Student: The target is PTS sugar transporter subunit IIA from Streptococcus thoraltensis.

Target sequence: MVDFLLSGDLNGIYDKNGALYKVALFLSDKLEADTNVIFNSMVEREEISSTGLEKGIAVPHVFLTNDIVRDVHLAILTFDKSVIDWRCVDGSKVNKVFCLITPHSRSPETENVKRMISIMQSLASEKFTNKIEPIKNSKDIVNILETYLIQGDIRR

Starting minibinder: QESNIEEELQEEIDYRQEKLAEAASNDDDDEMLIELVKQFLELPVAVVRRRAASREEEEEEEE

The two are predicted to dock like this:
Amino acid sequence: MVDFLLSGDLNGIYDKNGALYKVALFLSDKLEADTNVIFNSMVEREEISSTGLEKGIAVPHVFLTNDIVRDVHLAILTFDKSVIDWRCVDGSKVNKVFCLITPHSRSPETENVKRMISIMQSLASEKFTNKIEPIKNSKDIVNILETYLIQGDIRR
Amino acid sequence: QESNIEEELQEEIDYRQEKLAEAASNDDDDEMLIELVKQFLELPVAVVRRRAASREEEEEEEE
């Protein structure tokens, strides 16, 4: 069983496609899924419109077309250097990824759906993105999320 | 008027959350639940872009 929250810190200089490929490699290892399937899924979503939000945060989407992944997951990845050509709505360069993973046809666990909903609501909040912006490592972000998910009130 | 867009955004968030909770409790169709989840994952992008667009329109009208 793979945990709902996944996290890692990525080092190096990447352009947008390189960054997405590194995310795909990380997820392939954690989810035991094909790297190219993951990468192509993210690229297809990004080609519609960028998932760069604000304050260096992006939310790439992985919609798997097979049933290897059976639940929703959130992967929190940081880059030690900003991604060269991936910009957010506020003009900032992406340096953090909240990658959203959904299964193709399997019903995810209700508790994990609730957790994903809560985090998506937080990402829509400037109060939350302001809190996340200065954080450099993924583990500190996970700790904040776990606190908020346990208490159920990021908006306070 | 400036708080109106934030209230509209919060109402949209609440509405989508209610629809997801209804789908999860009905236990009708895995495909429908997954599709609603996918739509909800678009919410942060949609909200941030609407907020930015609303602020830009207000600046243009004041000039």

Tutor: All structures and changes in binding here are computed predictions, not measurements.

Student: The first round changes R to Q at position 49, in the binder's second helix. R49 hydrogen bonds to the backbone of target S50. Predicted gain, loss or no change?

Tutor: Essentially no change. Q49 loses that bond and only grazes target V89, while binder V45 leaves target L53. The bond appears dispensable. The starting design remains the reference, our best so far.

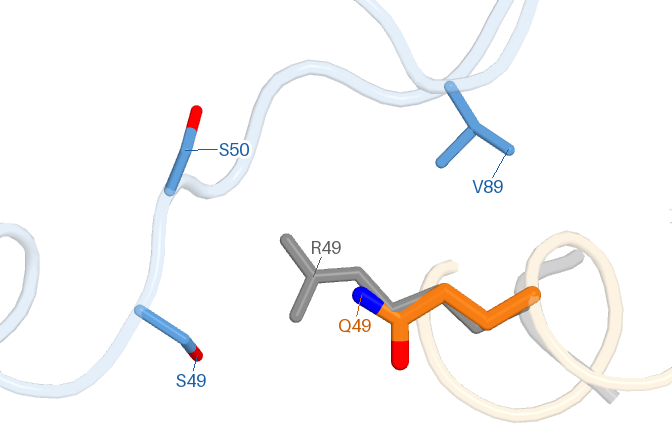
R to Q at position 49 near target S49, S50 and V89, with the old side chain gray, the new one orange and target residues blue. The close-ups each come from a single predicted structure, whose polar contacts are dashed; the text follows the consensus of the predictions, so the two can differ.

Student: Any predicted binding penalty from R to K at position 49, replacing that same arginine?

Tutor: None to speak of, and no bonus either. K49 keeps the positive charge but trades the S50 bond for contact with target V89, and binder L41 picks up target F63. With glutamine also tolerated, this position seems undemanding. The reference stays.

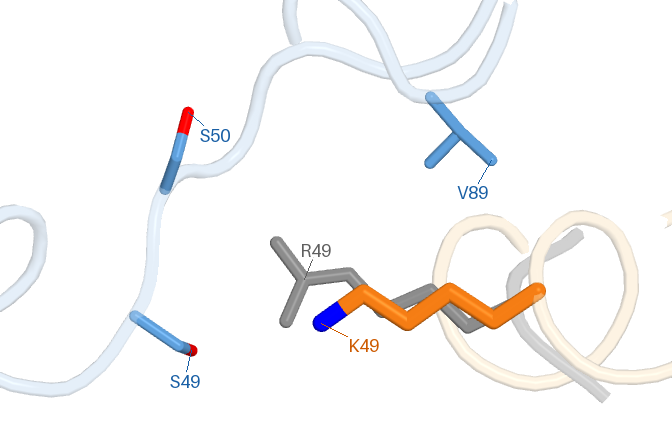
R to K at position 49, beside target S49, S50 and V89.

Student: Binder R51 hydrogen bonds to the backbone of target A124 and rests against E126. Tell me if R to E at position 51 compromises predicted binding.

Tutor: Yes, severely, so we keep arginine. The variant has no reliable placement on the target, leaving its contacts unknown. Glutamate cannot donate that hydrogen bond, and it would probably repel E126.

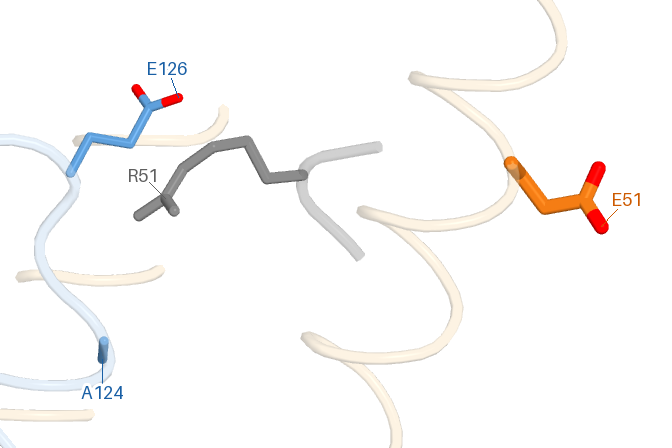
R to E at position 51, overlaid on the reference pose with target A124 and E126.

Student: Binder F40 lies against target I117 and M120. Up, down or flat: how does F to Y at position 40 affect modelled binding?

Tutor: About flat. Y40 keeps those contacts and adds a hydrogen bond to target Q121. The shared ring probably does the work, while the new bond may only replace one with water. F40 stays.

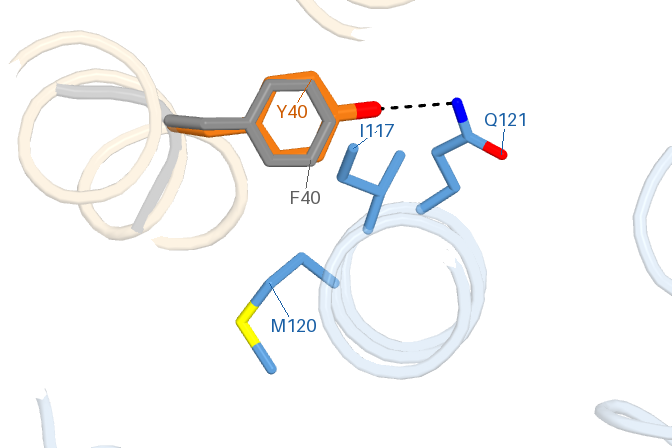
F to Y at position 40, with target I117, M120 and Q121.

Student: Binder A52, further along the second helix, only brushes target V89. Gain, loss or no change in the prediction from A to F at position 52?

Tutor: No real change. F52 reaches target E54, V89 and D90. Binder P44 gains target A124, but binder L41 loses target M120. A greasy ring may earn little between acidic residues, and the reference stands.

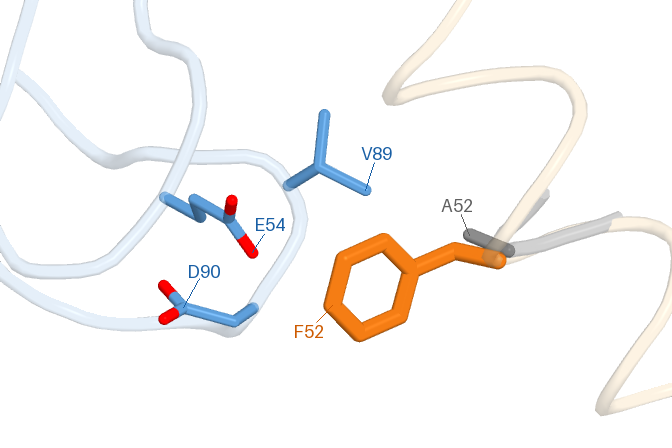
A to F at position 52, near target E54, V89 and D90.

Student: In the binder's first helix, Q17 touches target I117 and hydrogen bonds to Q121. Any expected penalty from Q to A at position 17?

Tutor: None; it's a large predicted bonus, and this becomes the reference. A17 simply rests against target Q121. Further along, binder A24 now meets target T110 and V113, with a backbone hydrogen bond to T110. The smaller, helix-favoring side chain may let this helix settle closer to the target.

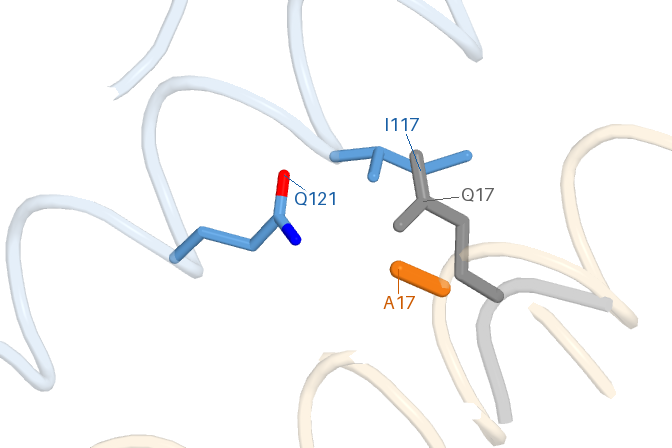
Q to A at position 17, beside target I117 and Q121.

Student: In this reference, V37 on the binder's second helix contacts target M116. Tell me if V to L at position 37 compromises modelled binding.

Tutor: It doesn't; it strengthens it in the prediction. L37 sits against target T102, on a strand, in place of M116. Leucine reaches further and suits a helix better than valine, and either could help. The reference now carries both A17 and L37.

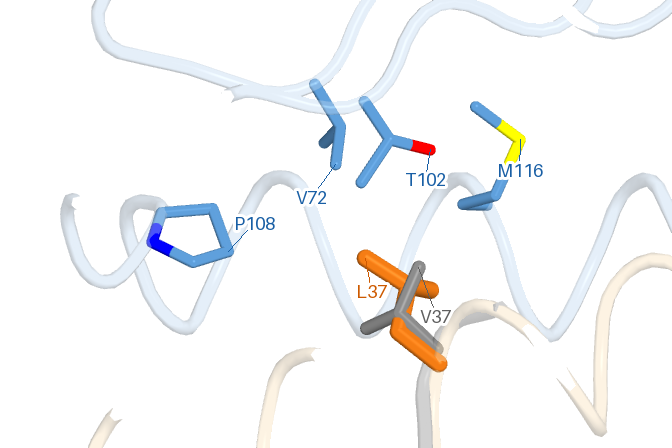
V to L at position 37, among target V72, T102, P108 and M116.

Student: Binder P44 nestles against target M120 and L123. Up, down or flat for predicted binding with P to L at position 44?

Tutor: Down, sharply. L44 keeps M120 but swaps L123 for target Q121. Despite some new contacts nearby, binder F40 loses target M120 and binder E42 loses target H61. Proline's compact ring, or the bend it can give a helix, probably fits this surface better. We keep it.

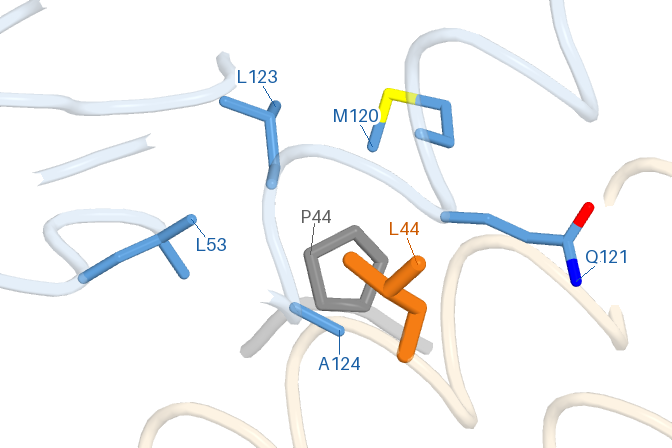
P to L at position 44, with target L53, M120, Q121, L123 and A124.

Student: Back to binder F40, which covers target I117 and M120. Predicted gain, loss or no change from F to T at position 40?

Tutor: Loss. T40 holds M120 but no longer reaches I117, and a new hydrogen bond from binder D14 to target Q121 doesn't compensate. Since tyrosine is tolerated, this hydrophobic patch seems to need a broad side chain. F40 remains.

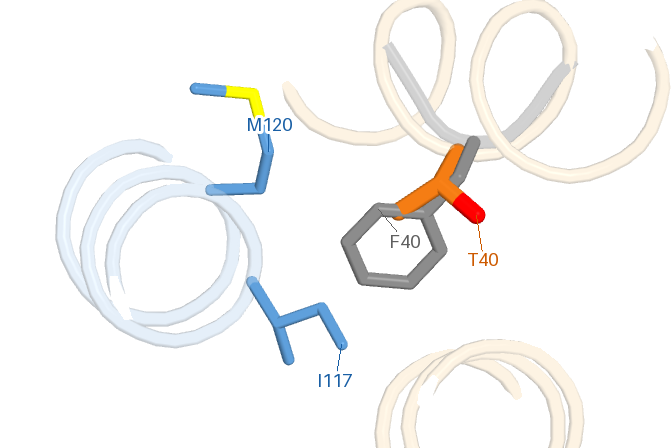
F to T at position 40, beside target I117 and M120.

Student: S25, in the binder's first helix, skims target T110 and K114. Any computed binding penalty from S to H at position 25?

Tutor: No appreciable penalty or bonus. H25 only skims T110. The position probably lies too far out on the rim to matter much, and the reference is unchanged.

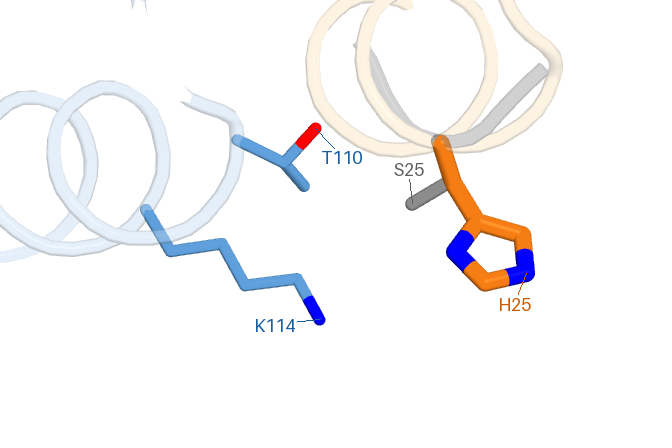
S to H at position 25, near target T110 and K114.

Student: Binder V45 sits against target T51 and L53. Tell me if V to F at position 45 compromises predicted binding.

Tutor: Yes, it does. F45 keeps those contacts and adds target V59. Other contacts form too, but binder L20, L41 and E42 lose target V113, M116 and H61, respectively. The bulky ring may pry the binder out of its fit, so valine stays.

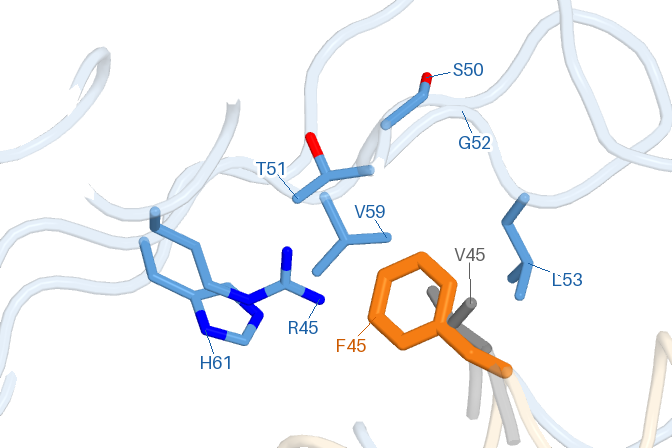
V to F at position 45, among target R45, S50, T51, G52, L53, V59 and H61.

Student: I13, in the binder's first helix, leans on target Q121. Up, down or flat: what does I to Q at position 13 do to expected binding?

Tutor: Down. Q13 makes only glancing contact with target Q121 and A124. Binder P44 gains target L53, while binder R49 loses target V89. Isoleucine probably covers the nonpolar stem of Q121 better than a flexible, polar residue can, and we retain it.

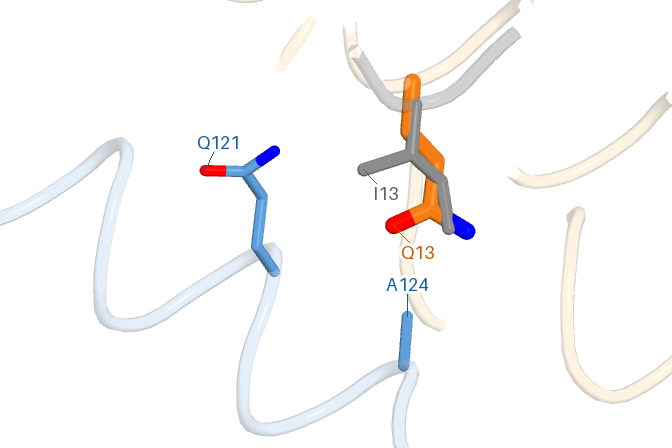
I to Q at position 13, beside target Q121 and A124.

Student: Binder E42 forms a salt bridge with target R45 and touches H61. Gain, loss or no change in modelled binding from E to I at position 42?

Tutor: A large loss. I42 hardly reaches either residue, although binder A17 picks up contact with target Q121. Isoleucine cannot pair with arginine's positive charge, which likely explains the drop. E42 stays.

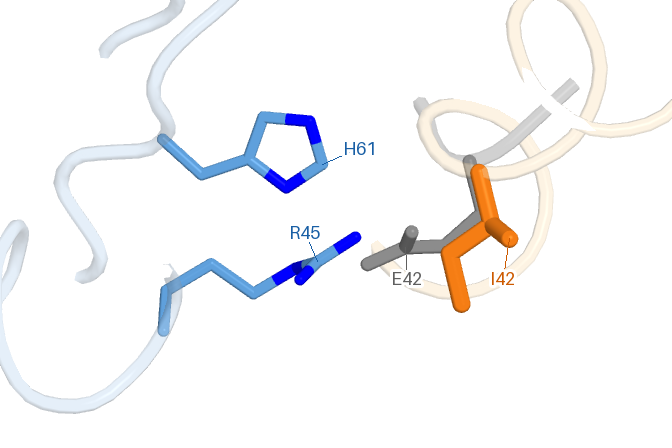
E to I at position 42, with target R45 and H61.

Student: Binder L41 fits against target L100, M116 and M120. Any predicted penalty from L to G at position 41?

Tutor: Hardly any, and no bonus either. G41 is only in faint contact with target V59, H61, L100 and M120, while binder L37 gains target P108, V113 and M116. That may compensate, though the contacts don't fully explain why losing a hydrophobic side chain costs so little. The reference keeps leucine.

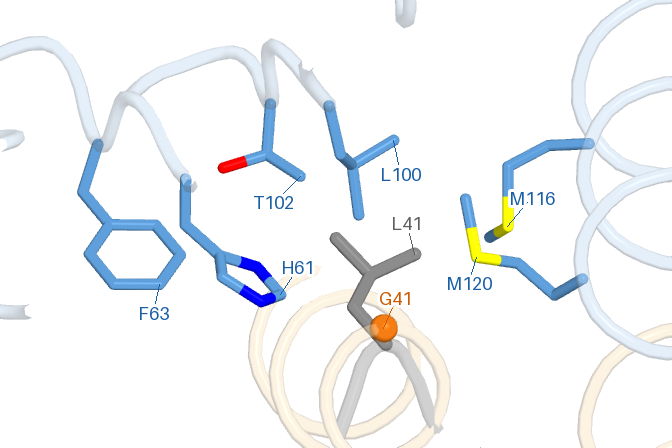
L to G at position 41, among target H61, F63, L100, T102, M116 and M120.

Student: Returning to binder V45, against target T51 and L53, tell me if V to I at position 45 compromises computed binding.

Tutor: No, predicted binding is intact, at about the same level. I45 keeps T51 and exchanges L53 for target V59. The site seems to have room for an extra methylene, though not for phenylalanine's ring. Valine remains.

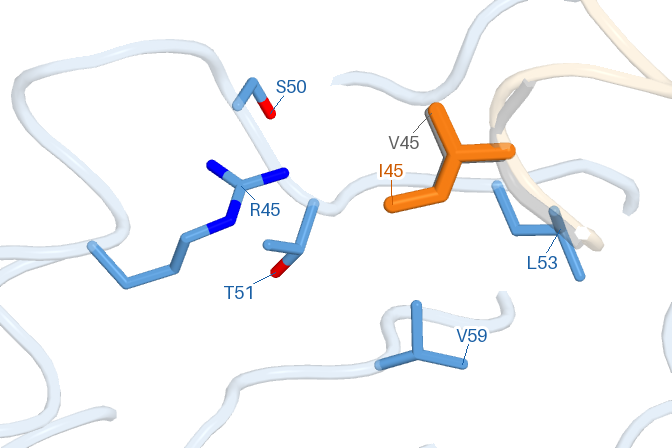
V to I at position 45, near target R45, S50, T51, L53 and V59.

Student: D30, near the start of the binder's second helix, touches and hydrogen bonds to target S107. Up, down or flat for predicted binding with D to M at position 30?

Tutor: Far down, so aspartate stays. No dependable bound structure emerges, and I can't describe new contacts. Methionine is a poor partner for a serine hydroxyl, so the change may remove an anchor on this target loop.

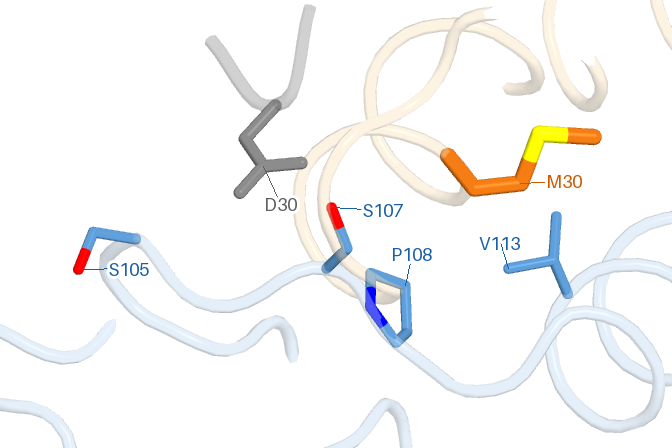
D to M at position 30, overlaid on the reference pose with target S105, S107, P108 and V113.

Student: A21, in the binder's first helix, just grazes target I117. Predicted gain, loss or no change from A to M at position 21?

Tutor: No meaningful change, and the reference holds. M21 lies against target K114 and I117, and binder I34 gains target F63. The added contact may be offset by the cost of restraining a flexible side chain.

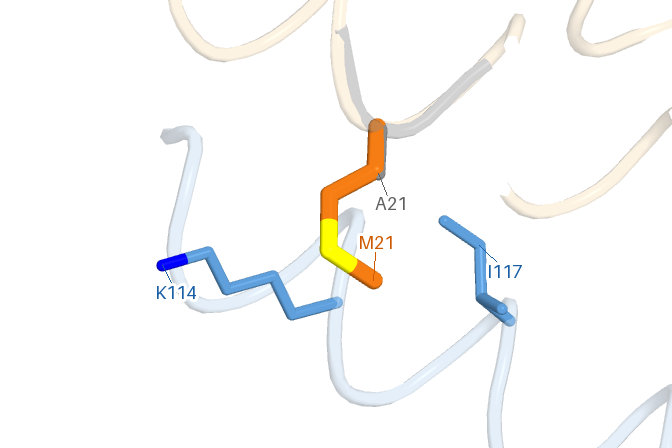
A to M at position 21, beside target K114 and I117.

Student: Which design is best overall?

Tutor: The one with Q to A at position 17 and V to L at position 37. It is predicted to bind far better than the start, with a confidently modelled interface.

Final sequence: QESNIEEELQEEIDYRAEKLAEAASNDDDDEMLIELLKQFLELPVAVVRRRAASREEEEEEEE

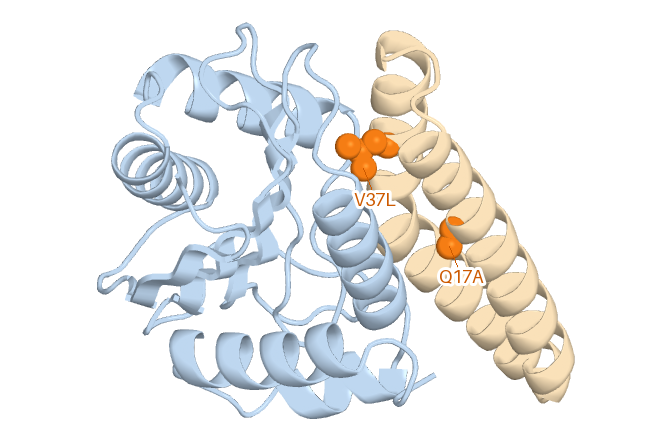
The final complex, with the target pale blue, the binder pale orange and the side chains that differ from the start as orange spheres.

Student: What does this target want from a binder?

Tutor: The predictions favor a snug hydrophobic center with specific polar partners around it. On the binder's second helix, that means leucine at 37 against target T102, an aromatic ring at 40 over target I117 and M120, proline at 44 against target M120 and L123, and valine or isoleucine at 45 beside target T51. The polar anchors appear to be binder D30 to target S107, binder E42 to target R45, and binder R51 to target A124 and E126. On the first helix, they favor isoleucine at 13 and a small alanine at 17, both near target Q121.

Binder positions 21, 25, 41, 49 and 52 accept the mutations tried without a predicted gain, so extra contact alone is not enough. The predictions argue against a small polar residue at 40, leucine at 44, a bulky ring at 45, glutamine at 13 or 17, hydrophobic replacements for the acids at 30 and 42, and a negative charge at 51 facing target E126.